The target is the epsilon chain of ATP synthase from Mycobacterium tuberculosis. The site is a mostly beta-strand surface, with a hydrophobic patch bordered by polar and charged residues.

Target sequence: AELNVEIVAVDRNIWSGTAKFLFTRTTVGEIGILPRHIPLVAQLVDDAMVRVEREGEKDLRIAVDGGFLSVTEEGVSILAESAEFESEIDEAAAKQDSESDDPRIAARGRARLRAVGAID

Starting antibody Fv: VH: EVQLVQSGAEVKKPGSSVKVSCKASGGIFIFDIFSWVRQAPGQGLEWMGGILPVFGKLNYAQKFQGRVTITADESTSTAYMELSSLRSEDTAVYYCARENVFGNHSGRGMRSWGQGTLVTVSS VL: NFMLTQPHSVSESPGKTVTISCTRSSGSSGPLTVYWYQQRPGSAPTTVIYRNDKRPSGVPDRFSGSIDSSSNSASLTISGLKTEDEADYYCQSDGSSLIDIVFGGGTKLTVL

A model of the two together, with the target as the first chain:
């Protein structure tokens, strides 16, 4: 079985495709979505990373700012204010951001650090 | 089912403002994009702007920038459009429409339309 | 942003098939996603096609939509035309963000 995945940011399309599994952190805990998961809507933490595991391919790791998760019988969707792939992230810049006095910039920095594997 | 009900027709003098309401039922209000589209007599559809309430994100068409204000009130599930400095050329039917933001990557979901609000601007 | 171009008018006889085109201006990039609206005189628009080729519940299957990526265009096809299909038809696509909308100029369909 496969999971339809759509990840959309307000200002750009991020990714759409099929996957075996999607993992992220919501405000009420970590969650993993497999095919045919029951319907739900959840808010992601401010500094969330989304991991998409695909058959025979490297995992996608995506930093998400201001995100929501929606699961339906058709698949799973992520809506975010902004999002970045691991490959787009400058780790040094993310570390600098994570130390910002602005809580939004700091959270985005932490999400980016999680996406590149620098923090948990 | 998703429904949109707009406020009633208005007659306005040049230079005044009008505020049109759009009450939504069904669905989850904050995850819908609310769009305002007008249609002058005998003319096509003209996008004025829209709002995505969950993020408070607003965009206005350049033609209306500075004259239009779009807001949303989650507690009443109502979107608003206010157009100021009215001119006779603003006489039109004003529509609200909604579209759920969740969908596949090639597009957004289906759009539902309100019944329209006629605004007549005359001296 | 870009423009969407539609023919000003089309006409065809009852029982026949008509196709209305919607072409995105050159220089635009990214996938083309198109919605089609029907508007009868005095009425609000209603969706007849969304996300290129999907029909809302209640829209007859004689309405179909398609995309031609190579020509940067979409088409609305109405087969088995009925006099009740006489209306204005608008295509719509997304602008640069989820919120932005671009409409075509509209096409008046006359069923003779």
């Amino acid at each position: 079985a496969e999971l339809n995945v759509e990840i959309v940011a307000v200002d750009r399309n991020i990714w759409s495709g099929t996957a075996k599994f999607l993992f992220t952190r919501t405000t009420v805990g970590e969650i993993g979505i497999l095919p045919r998961h029951i319907p739900l809507v959840a808010q992601l933490v401010d500094d969330a990373m989304v991991r998409v595991e695909r058959e025979g391919e490297k995992d996608l790791r995506i930093a998400v700012d201001g995100g929501f998760l929606s699961v339906t019988e058709e698949g799973v969707s992520i809506l975010a204010e902004s999002a970045e792939f691991e490959s787009e992230i400058d780790e040094a810049a993310a570390k600098q951001d994570s130390e910002s006095d602005d809580p939004r910039i700091a959270a985005r920095g932490r999400a980016r650090l999680r996406a590149v594997g620098a923090i948990d | 089912e998703v429904q949109l009900v707009q406020s009633g027709a208005e007659v306005k003098k040049p230079g005044s403002s009008v505020k049109v309401s759009c009450k939504a039922s069904g669905g989850i209000f904050i995850f819908d994009i609310f769009s305002w589209v007008r249609q002058a007599p005998g003319q096509g559809l003209e996008w004025m702007g829209g709002i995505l309430p969950v993020f408070g994100k607003l965009n206005y068409a350049q033609k209306f920038q500075g004259r239009v204000t779009i807001t949303a009130d989650e507690s009443t599930s109502t979107a608003y459009m206010e157009l100021s400095s009215l001119r006779s050329e603003d006489t039109a039917v004003y529509y609200c429409a909604r579209e759920n933001v969740f969908g596949n990557h090639s597009g957004r979901g289906m759009r539902s339309w309100g019944q329209g609000t006629l605004v007549t601007v005359s001296s | 942003n870009f423009m969407l171009t539609q023919p000003h008018s089309v006409s065809e006889s009852p029982g026949k098939t008509v196709t209305i085109s919607c072409t995105r201006s050159s220089g635009s990039s990214g996938p083309l996603t198109v919605y089609w609206y029907q508007q009868r005189p005095g009425s609000a628009p209603t969706t007849v096609i969304y996300r290129n080729d999907k029909r809302p519940s209640g829209v007859p299957d004689r309405f179909s939509g398609s995309i031609d990526s190579s020509s940067n265009s979409a088409s609305l096809t109405i087969s088995g035309l009925k006099t009740e299909d006489e209306a204005d038809y608008y295509c719509q696509s997304d602008g640069s963000s989820l919120i932005d909308i671009v409409f075509g100029g509209g096409t008046k369909l006359t069923v003779l």

Numbering is sequential along each chain and follows no antibody scheme. All structures and binding effects here are computed, and none is measured.

At the start, heavy-chain Phe31, Val54, Phe55, Val101 and Phe102 gather around target Phe68 and Leu79, while light-chain Leu98 makes a backbone-to-backbone hydrogen bond with target Val10. Each trial modifies the incumbent, meaning the best design so far.

## Trial 1: CDR-H3

Heavy-chain Asn104Pro and His105Pro bring a predicted gain in complex formation. Heavy-chain Asn104 only grazes target Glu6, while His105 touches target Glu6 and Ser16. The prolines instead meet target Thr72 and Glu74, and the heavy-chain Gly103 backbone gains a hydrogen bond to target Ser77.

Proline restricts the backbone, so the pair may hold the loop in a suitable shape, offsetting the loss of position 105's backbone bond to target Glu6. Both substitutions are carried forward.

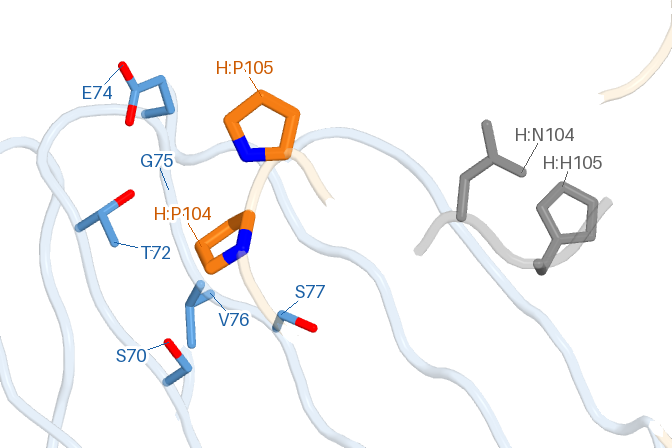
Heavy-chain Asn104Pro and His105Pro near target Thr72 and Glu74, with the old binder overlaid on the new pose, old side chains gray, new ones orange and target residues blue. Each close-up shows one of several predicted models, with close polar atoms joined by dashes; some don't hold up in repeat predictions, and the text doesn't count them.

## Trial 2: CDR-L3

Against the target, the light-chain Leu98Ala and Ile99Phe variant is predicted to perform worse than the incumbent. Alanine keeps the backbone bond to target Val10 but lacks leucine's reach to target Val8 and Ala9. Phenylalanine, though larger than the isoleucine that rests against target Val10, hardly meets it.

Thinner hydrophobic contact is a plausible cause, as is the loss of a salt bridge between heavy-chain Arg108 and target Glu6.

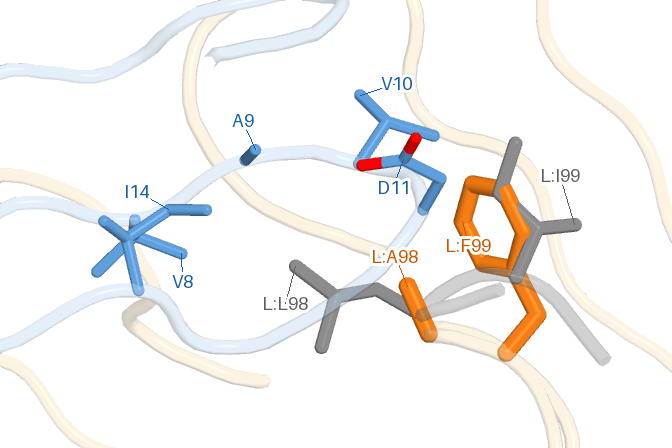
Light-chain Leu98Ala and Ile99Phe beside target Val8, Ala9 and Val10.

## Trial 3: CDR-H1, H2 and H3

In the modelling, heavy-chain Phe31Trp, Phe55Ile and Ser106Arg appear to compromise binding severely. The variant cannot be placed reliably, so there are no new contacts to interpret. In the incumbent, heavy-chain Phe55 spans target Val10, Gly66, Phe68 and Leu79 through Glu81. Removing that ring is a reasonable suspect, although either bulkier replacement could contribute.

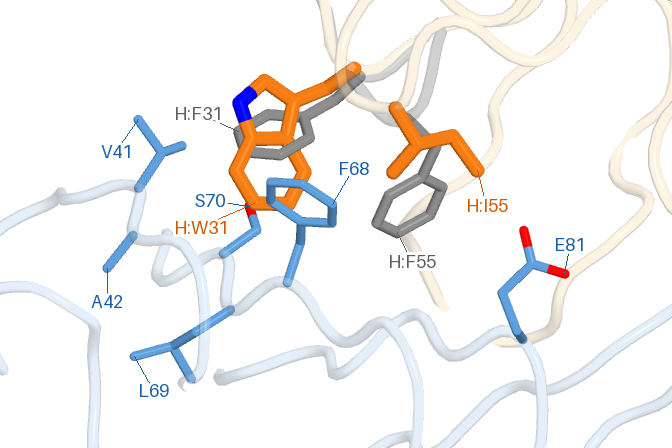
Heavy-chain Phe31Trp and Phe55Ile, with the old binder overlaid on the new pose and target Val41, Phe68 and Glu81 drawn.

## Trial 4: CDR-H1, H2 and H3

The short version for heavy-chain Phe31Tyr, Lys57Tyr and Pro104Tyr: likely no change in predicted binding. Position 31 still touches target Phe68, and position 57 trades a salt bridge with target Glu81 for contact with target Val10. Heavy-chain Tyr104 spreads over target Asn4, Glu6 and Glu74 through Val76, far beyond the proline's reach.

However, heavy-chain Arg108 loses its salt bridge and approaches the like-charged target Arg12. Broader contact and poorer electrostatics may cancel, and the incumbent stays.

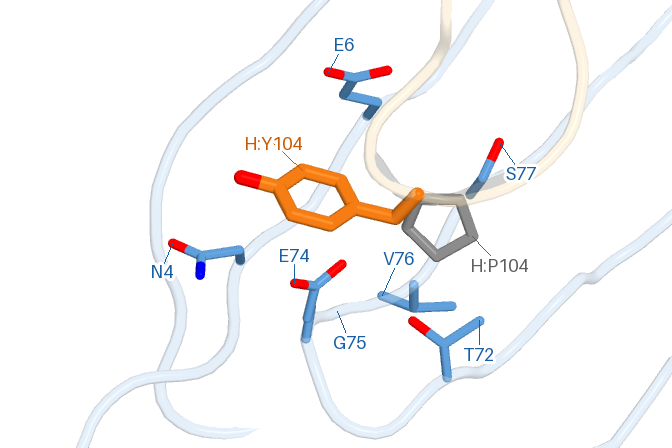
Heavy-chain Pro104Tyr among target Asn4, Glu6, Thr72 and Glu74.

## Trial 5: CDR-H3

With heavy-chain Phe102His and Ser106Asn, computed binding falls far short of the incumbent's. Histidine hydrogen-bonds to target Ser70 but gives up phenylalanine's contacts with target Phe68, Leu69 and Leu79. Asparagine bonds to target Glu74, where serine had no steady partner.

The new hydrogen bonds apparently cannot repay the lost hydrophobic contact, perhaps because polar groups must shed water to form them.

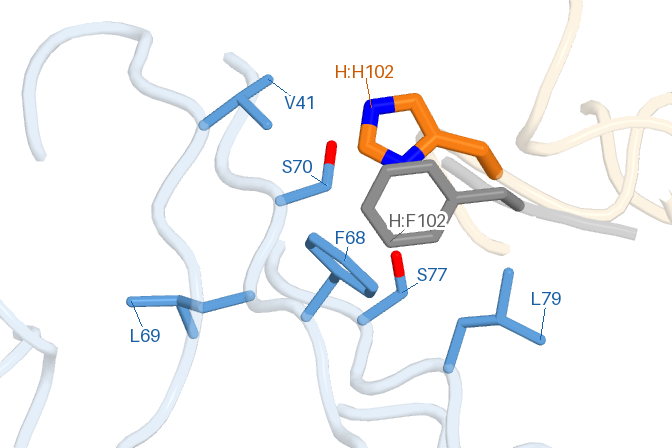
Heavy-chain Phe102His with target Phe68, Ser70 and Leu79.

## Trial 6: CDR-H1, H2 and L3

Bearing heavy-chain Phe31Val and Val54Ile plus light-chain Gly95Glu, the binder is expected to bind less strongly. Heavy-chain position 31 moves from target Phe68 to Leu79, while position 54 stays against target Phe68. Light-chain position 95 has no lasting contact either way.

Heavy-chain Phe55 also loses target Gly66 and Phe68, suggesting that the aromatic cluster has loosened.

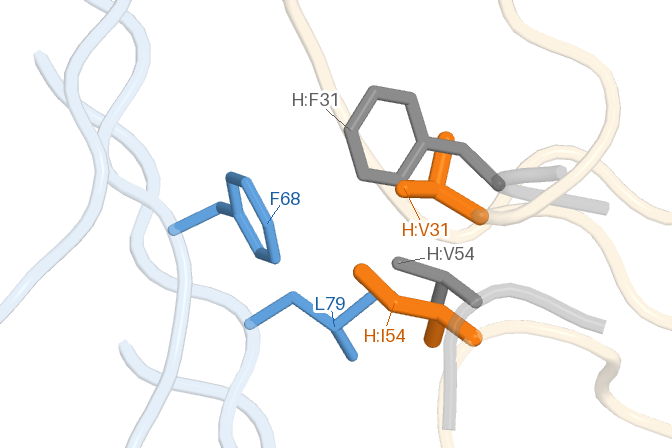
Heavy-chain Phe31Val and Val54Ile beside target Phe68 and Leu79.

## Trial 7: CDR-H3 and L3

For heavy-chain Val101Leu and Pro104Ser with light-chain Leu98Tyr, the predicted consequence for complex formation is a gain. Heavy-chain Leu101 keeps valine's contact with target Leu79, and serine swaps proline's contact with target Thr72 for a hydrogen bond to target Glu74. Light-chain Tyr98 retains target Val8 and the backbone pairing, while reaching target Arg12 and bonding to the backbone of target Asn13.

Adding polar bonds while the hydrophobic patch stays covered may be what helps, though no substitution can be credited alone. All three are carried forward.

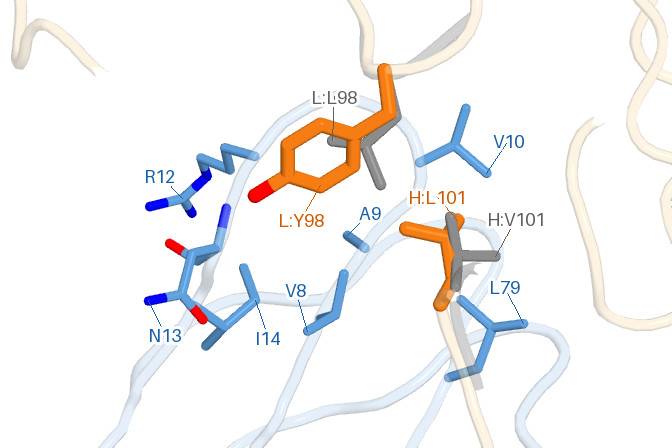
Light-chain Leu98Tyr and heavy-chain Val101Leu with target Val8, Arg12, Asn13 and Leu79.

## Trial 8: CDR-H3 and L3

Heavy-chain Pro105His and light-chain Tyr98Leu, both returns to starting residues, perform worse than the incumbent in the prediction. Proline by now lies against target Asn4, Glu6, Glu74 and Gly75, of which histidine keeps only Glu74. Leucine cannot make tyrosine's hydrogen bond to target Asn13, and light-chain Arg24 comes close to target Arg12. Either loss, or that repulsion, could be responsible.

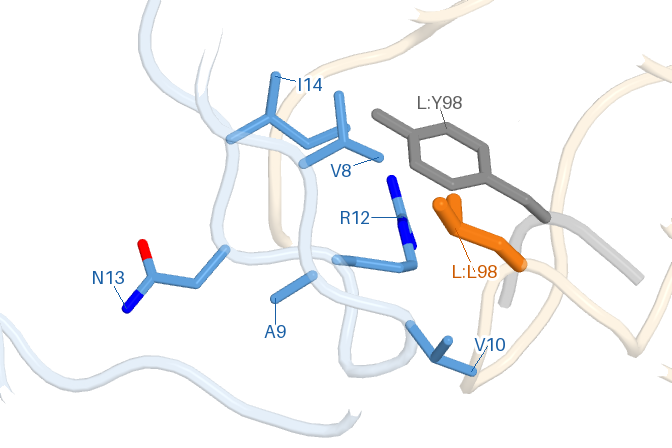
Light-chain Tyr98Leu near target Val10, Arg12 and Asn13.

## Trial 9: CDR-H3

According to the computation, heavy-chain Gly103Ser and Pro105Asn appear to weaken binding greatly. The backbone bond from heavy-chain position 103 moves from target Ser70 to Ser77. Asparagine hydrogen-bonds to target Glu74 but abandons proline's other partners, and heavy-chain Phe55 loses target Phe68.

Glycine and proline both have unusual backbone preferences, so replacing them together may disturb the loop's shape.

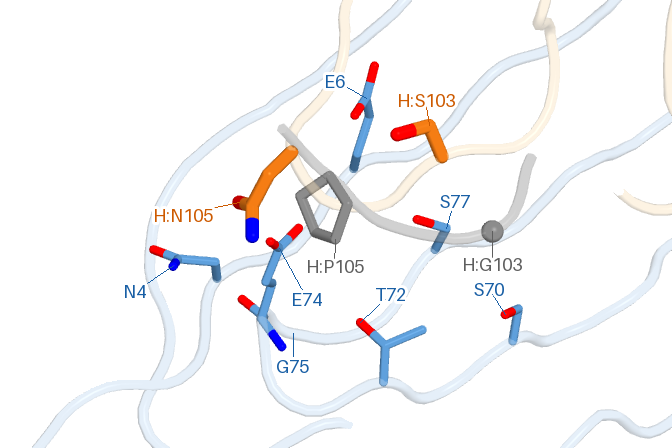
Heavy-chain Gly103Ser and Pro105Asn with target Ser70, Glu74 and Ser77.

## Trial 10: CDR-H3 and L3

The prediction in brief for heavy-chain Pro105Ile and light-chain Tyr98Glu: likely worse binding. Isoleucine preserves most of proline's contacts, missing target Asn4, and adds a backbone bond to target Glu74. Glutamate touches only target Val10, losing tyrosine's hydrogen bonds and its contacts with target Val8 and Arg12.

The light-chain change looks more disruptive, and no salt bridge with target Arg12 appears in compensation.

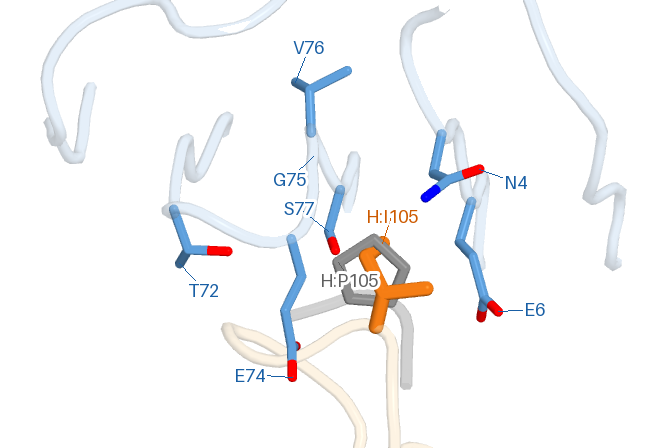
Heavy-chain Pro105Ile beside target Asn4, Glu6, Glu74 and Gly75.

## Trial 11: CDR-H3 and L3

The variant with heavy-chain Pro105Tyr and light-chain Ser97Lys underperforms the incumbent in modelled binding. Neither new residue settles against the target, so proline's whole patch is lost, along with serine's contacts to target Val10 and Asp11. Backbone bonds from heavy-chain Gly103 and Ser106 also disappear. The larger side chains may simply not fit here.

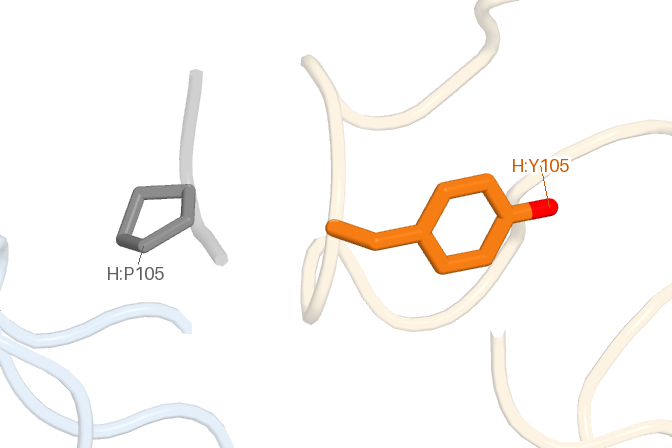
Heavy-chain Pro105Tyr, with the old binder overlaid on the new pose and no target residue near enough to draw.

## Trial 12: CDR-H2, H3 and L3

Carrying heavy-chain Phe55Ile and Pro105Asp plus light-chain Tyr98Val, the binder is predicted to bind far less strongly. No trustworthy arrangement emerges, so new contacts cannot explain the result. All three original residues make broad contact, and aspartate could be repelled by target Glu6 and Glu74. As in trial 3, heavy-chain Phe55Ile accompanies a large loss without being isolated.

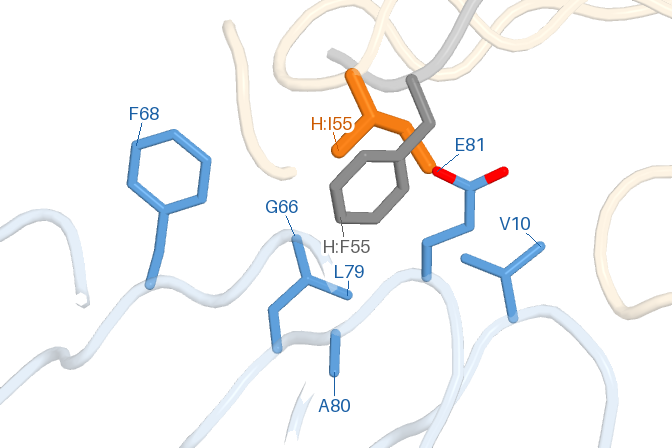
Heavy-chain Phe55Ile with target Val10, Phe68, Leu79 and Glu81.

## Trial 13: CDR-H3 and L3

Heavy-chain Phe102Leu and light-chain Tyr98His yield a computed gain in complex formation. Leucine releases target Val41 and Leu69 but, unlike histidine in trial 5, keeps target Phe68 and Leu79. Heavy-chain Phe31 picks up target Val41. Light-chain His98 preserves tyrosine's partners, including a hydrogen bond to target Asn13, and also rests against target Val10.

Heavy-chain position 102 thus seems to need hydrophobicity more than a ring, though either substitution could drive the gain. Both are carried forward.

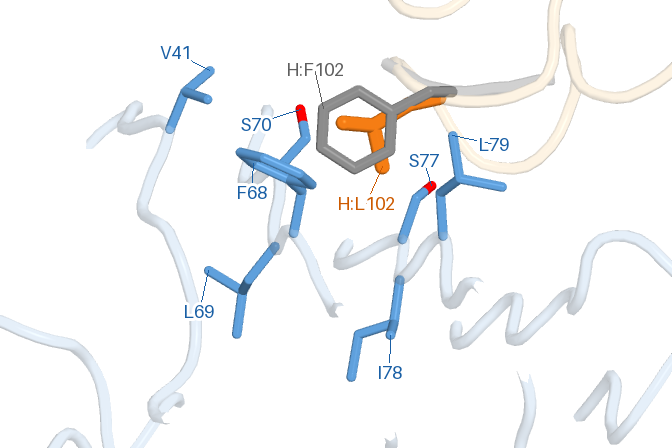
Heavy-chain Phe102Leu among target Phe68, Ser70, Ser77 and Leu79.

## Trial 14: CDR-H3

Against the target, the heavy-chain Leu102Ile, Pro105Leu and Arg108Val variant is predicted to perform far worse than the incumbent. Isoleucine retains only target Ser77 and Leu79, and the new leucine leaves target Glu74 for Asn13. Valine loses everything arginine supplies: a salt bridge to target Glu6, a hydrogen bond to target Asn13 and contact with target Val8.

The binder also moves, and heavy-chain Phe55 comes off target Phe68, suggesting that CDR-H3 helps position the other loops.

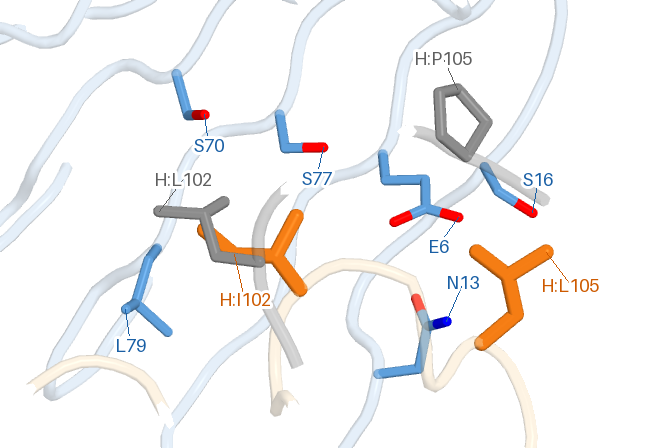
Heavy-chain Leu102Ile and Pro105Leu near target Glu6, Asn13, Ser77 and Leu79, with the old binder overlaid on the new pose.

## What the predictions favor

The best design comes from trial 13, with a confidently modelled interface and far better predicted binding than the start. It carries heavy-chain Val101Leu, Phe102Leu, Asn104Ser and His105Pro, plus light-chain Leu98His.

Final sequence: VH: EVQLVQSGAEVKKPGSSVKVSCKASGGIFIFDIFSWVRQAPGQGLEWMGGILPVFGKLNYAQKFQGRVTITADESTSTAYMELSSLRSEDTAVYYCARENLLGSPSGRGMRSWGQGTLVTVSS VL: NFMLTQPHSVSESPGKTVTISCTRSSGSSGPLTVYWYQQRPGSAPTTVIYRNDKRPSGVPDRFSGSIDSSSNSASLTISGLKTEDEADYYCQSDGSSHIDIVFGGGTKLTVL

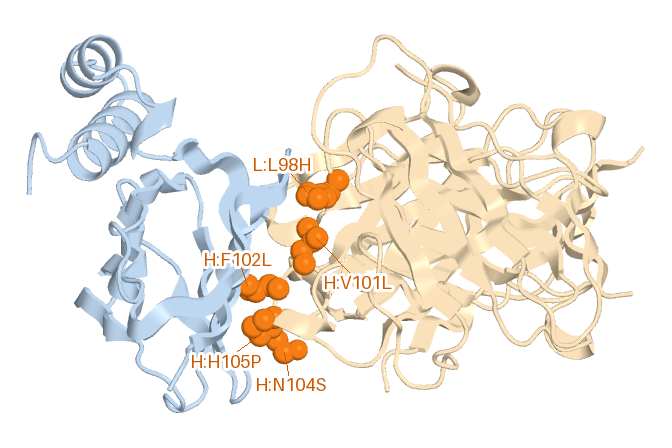
The whole final complex, with the target pale blue, the binder pale orange and side chains that differ from the start as orange spheres.

Because substitutions always come in groups, preferences at single positions are inferences. The predictions favor hydrophobic cover over target Phe68 and Leu79, supplied by heavy-chain aromatics at 31 and 55 and aliphatic side chains at 54, 101 and 102. Beside that patch, they favor heavy-chain Gly103 and Pro105 to shape the loop, and heavy-chain Arg108 and Lys57 to pair with target Glu6 and Glu81. At light-chain 98, they favor a polar ring that keeps the backbone bond to target Val10 while hydrogen-bonding to target Asn13.

They disfavor removing the ring at heavy-chain 55, making heavy-chain 102 polar, replacing heavy-chain Pro105, or putting a small or acidic residue at light-chain 98. Extra hydrogen bonds appear worthwhile only when the hydrophobic contacts survive.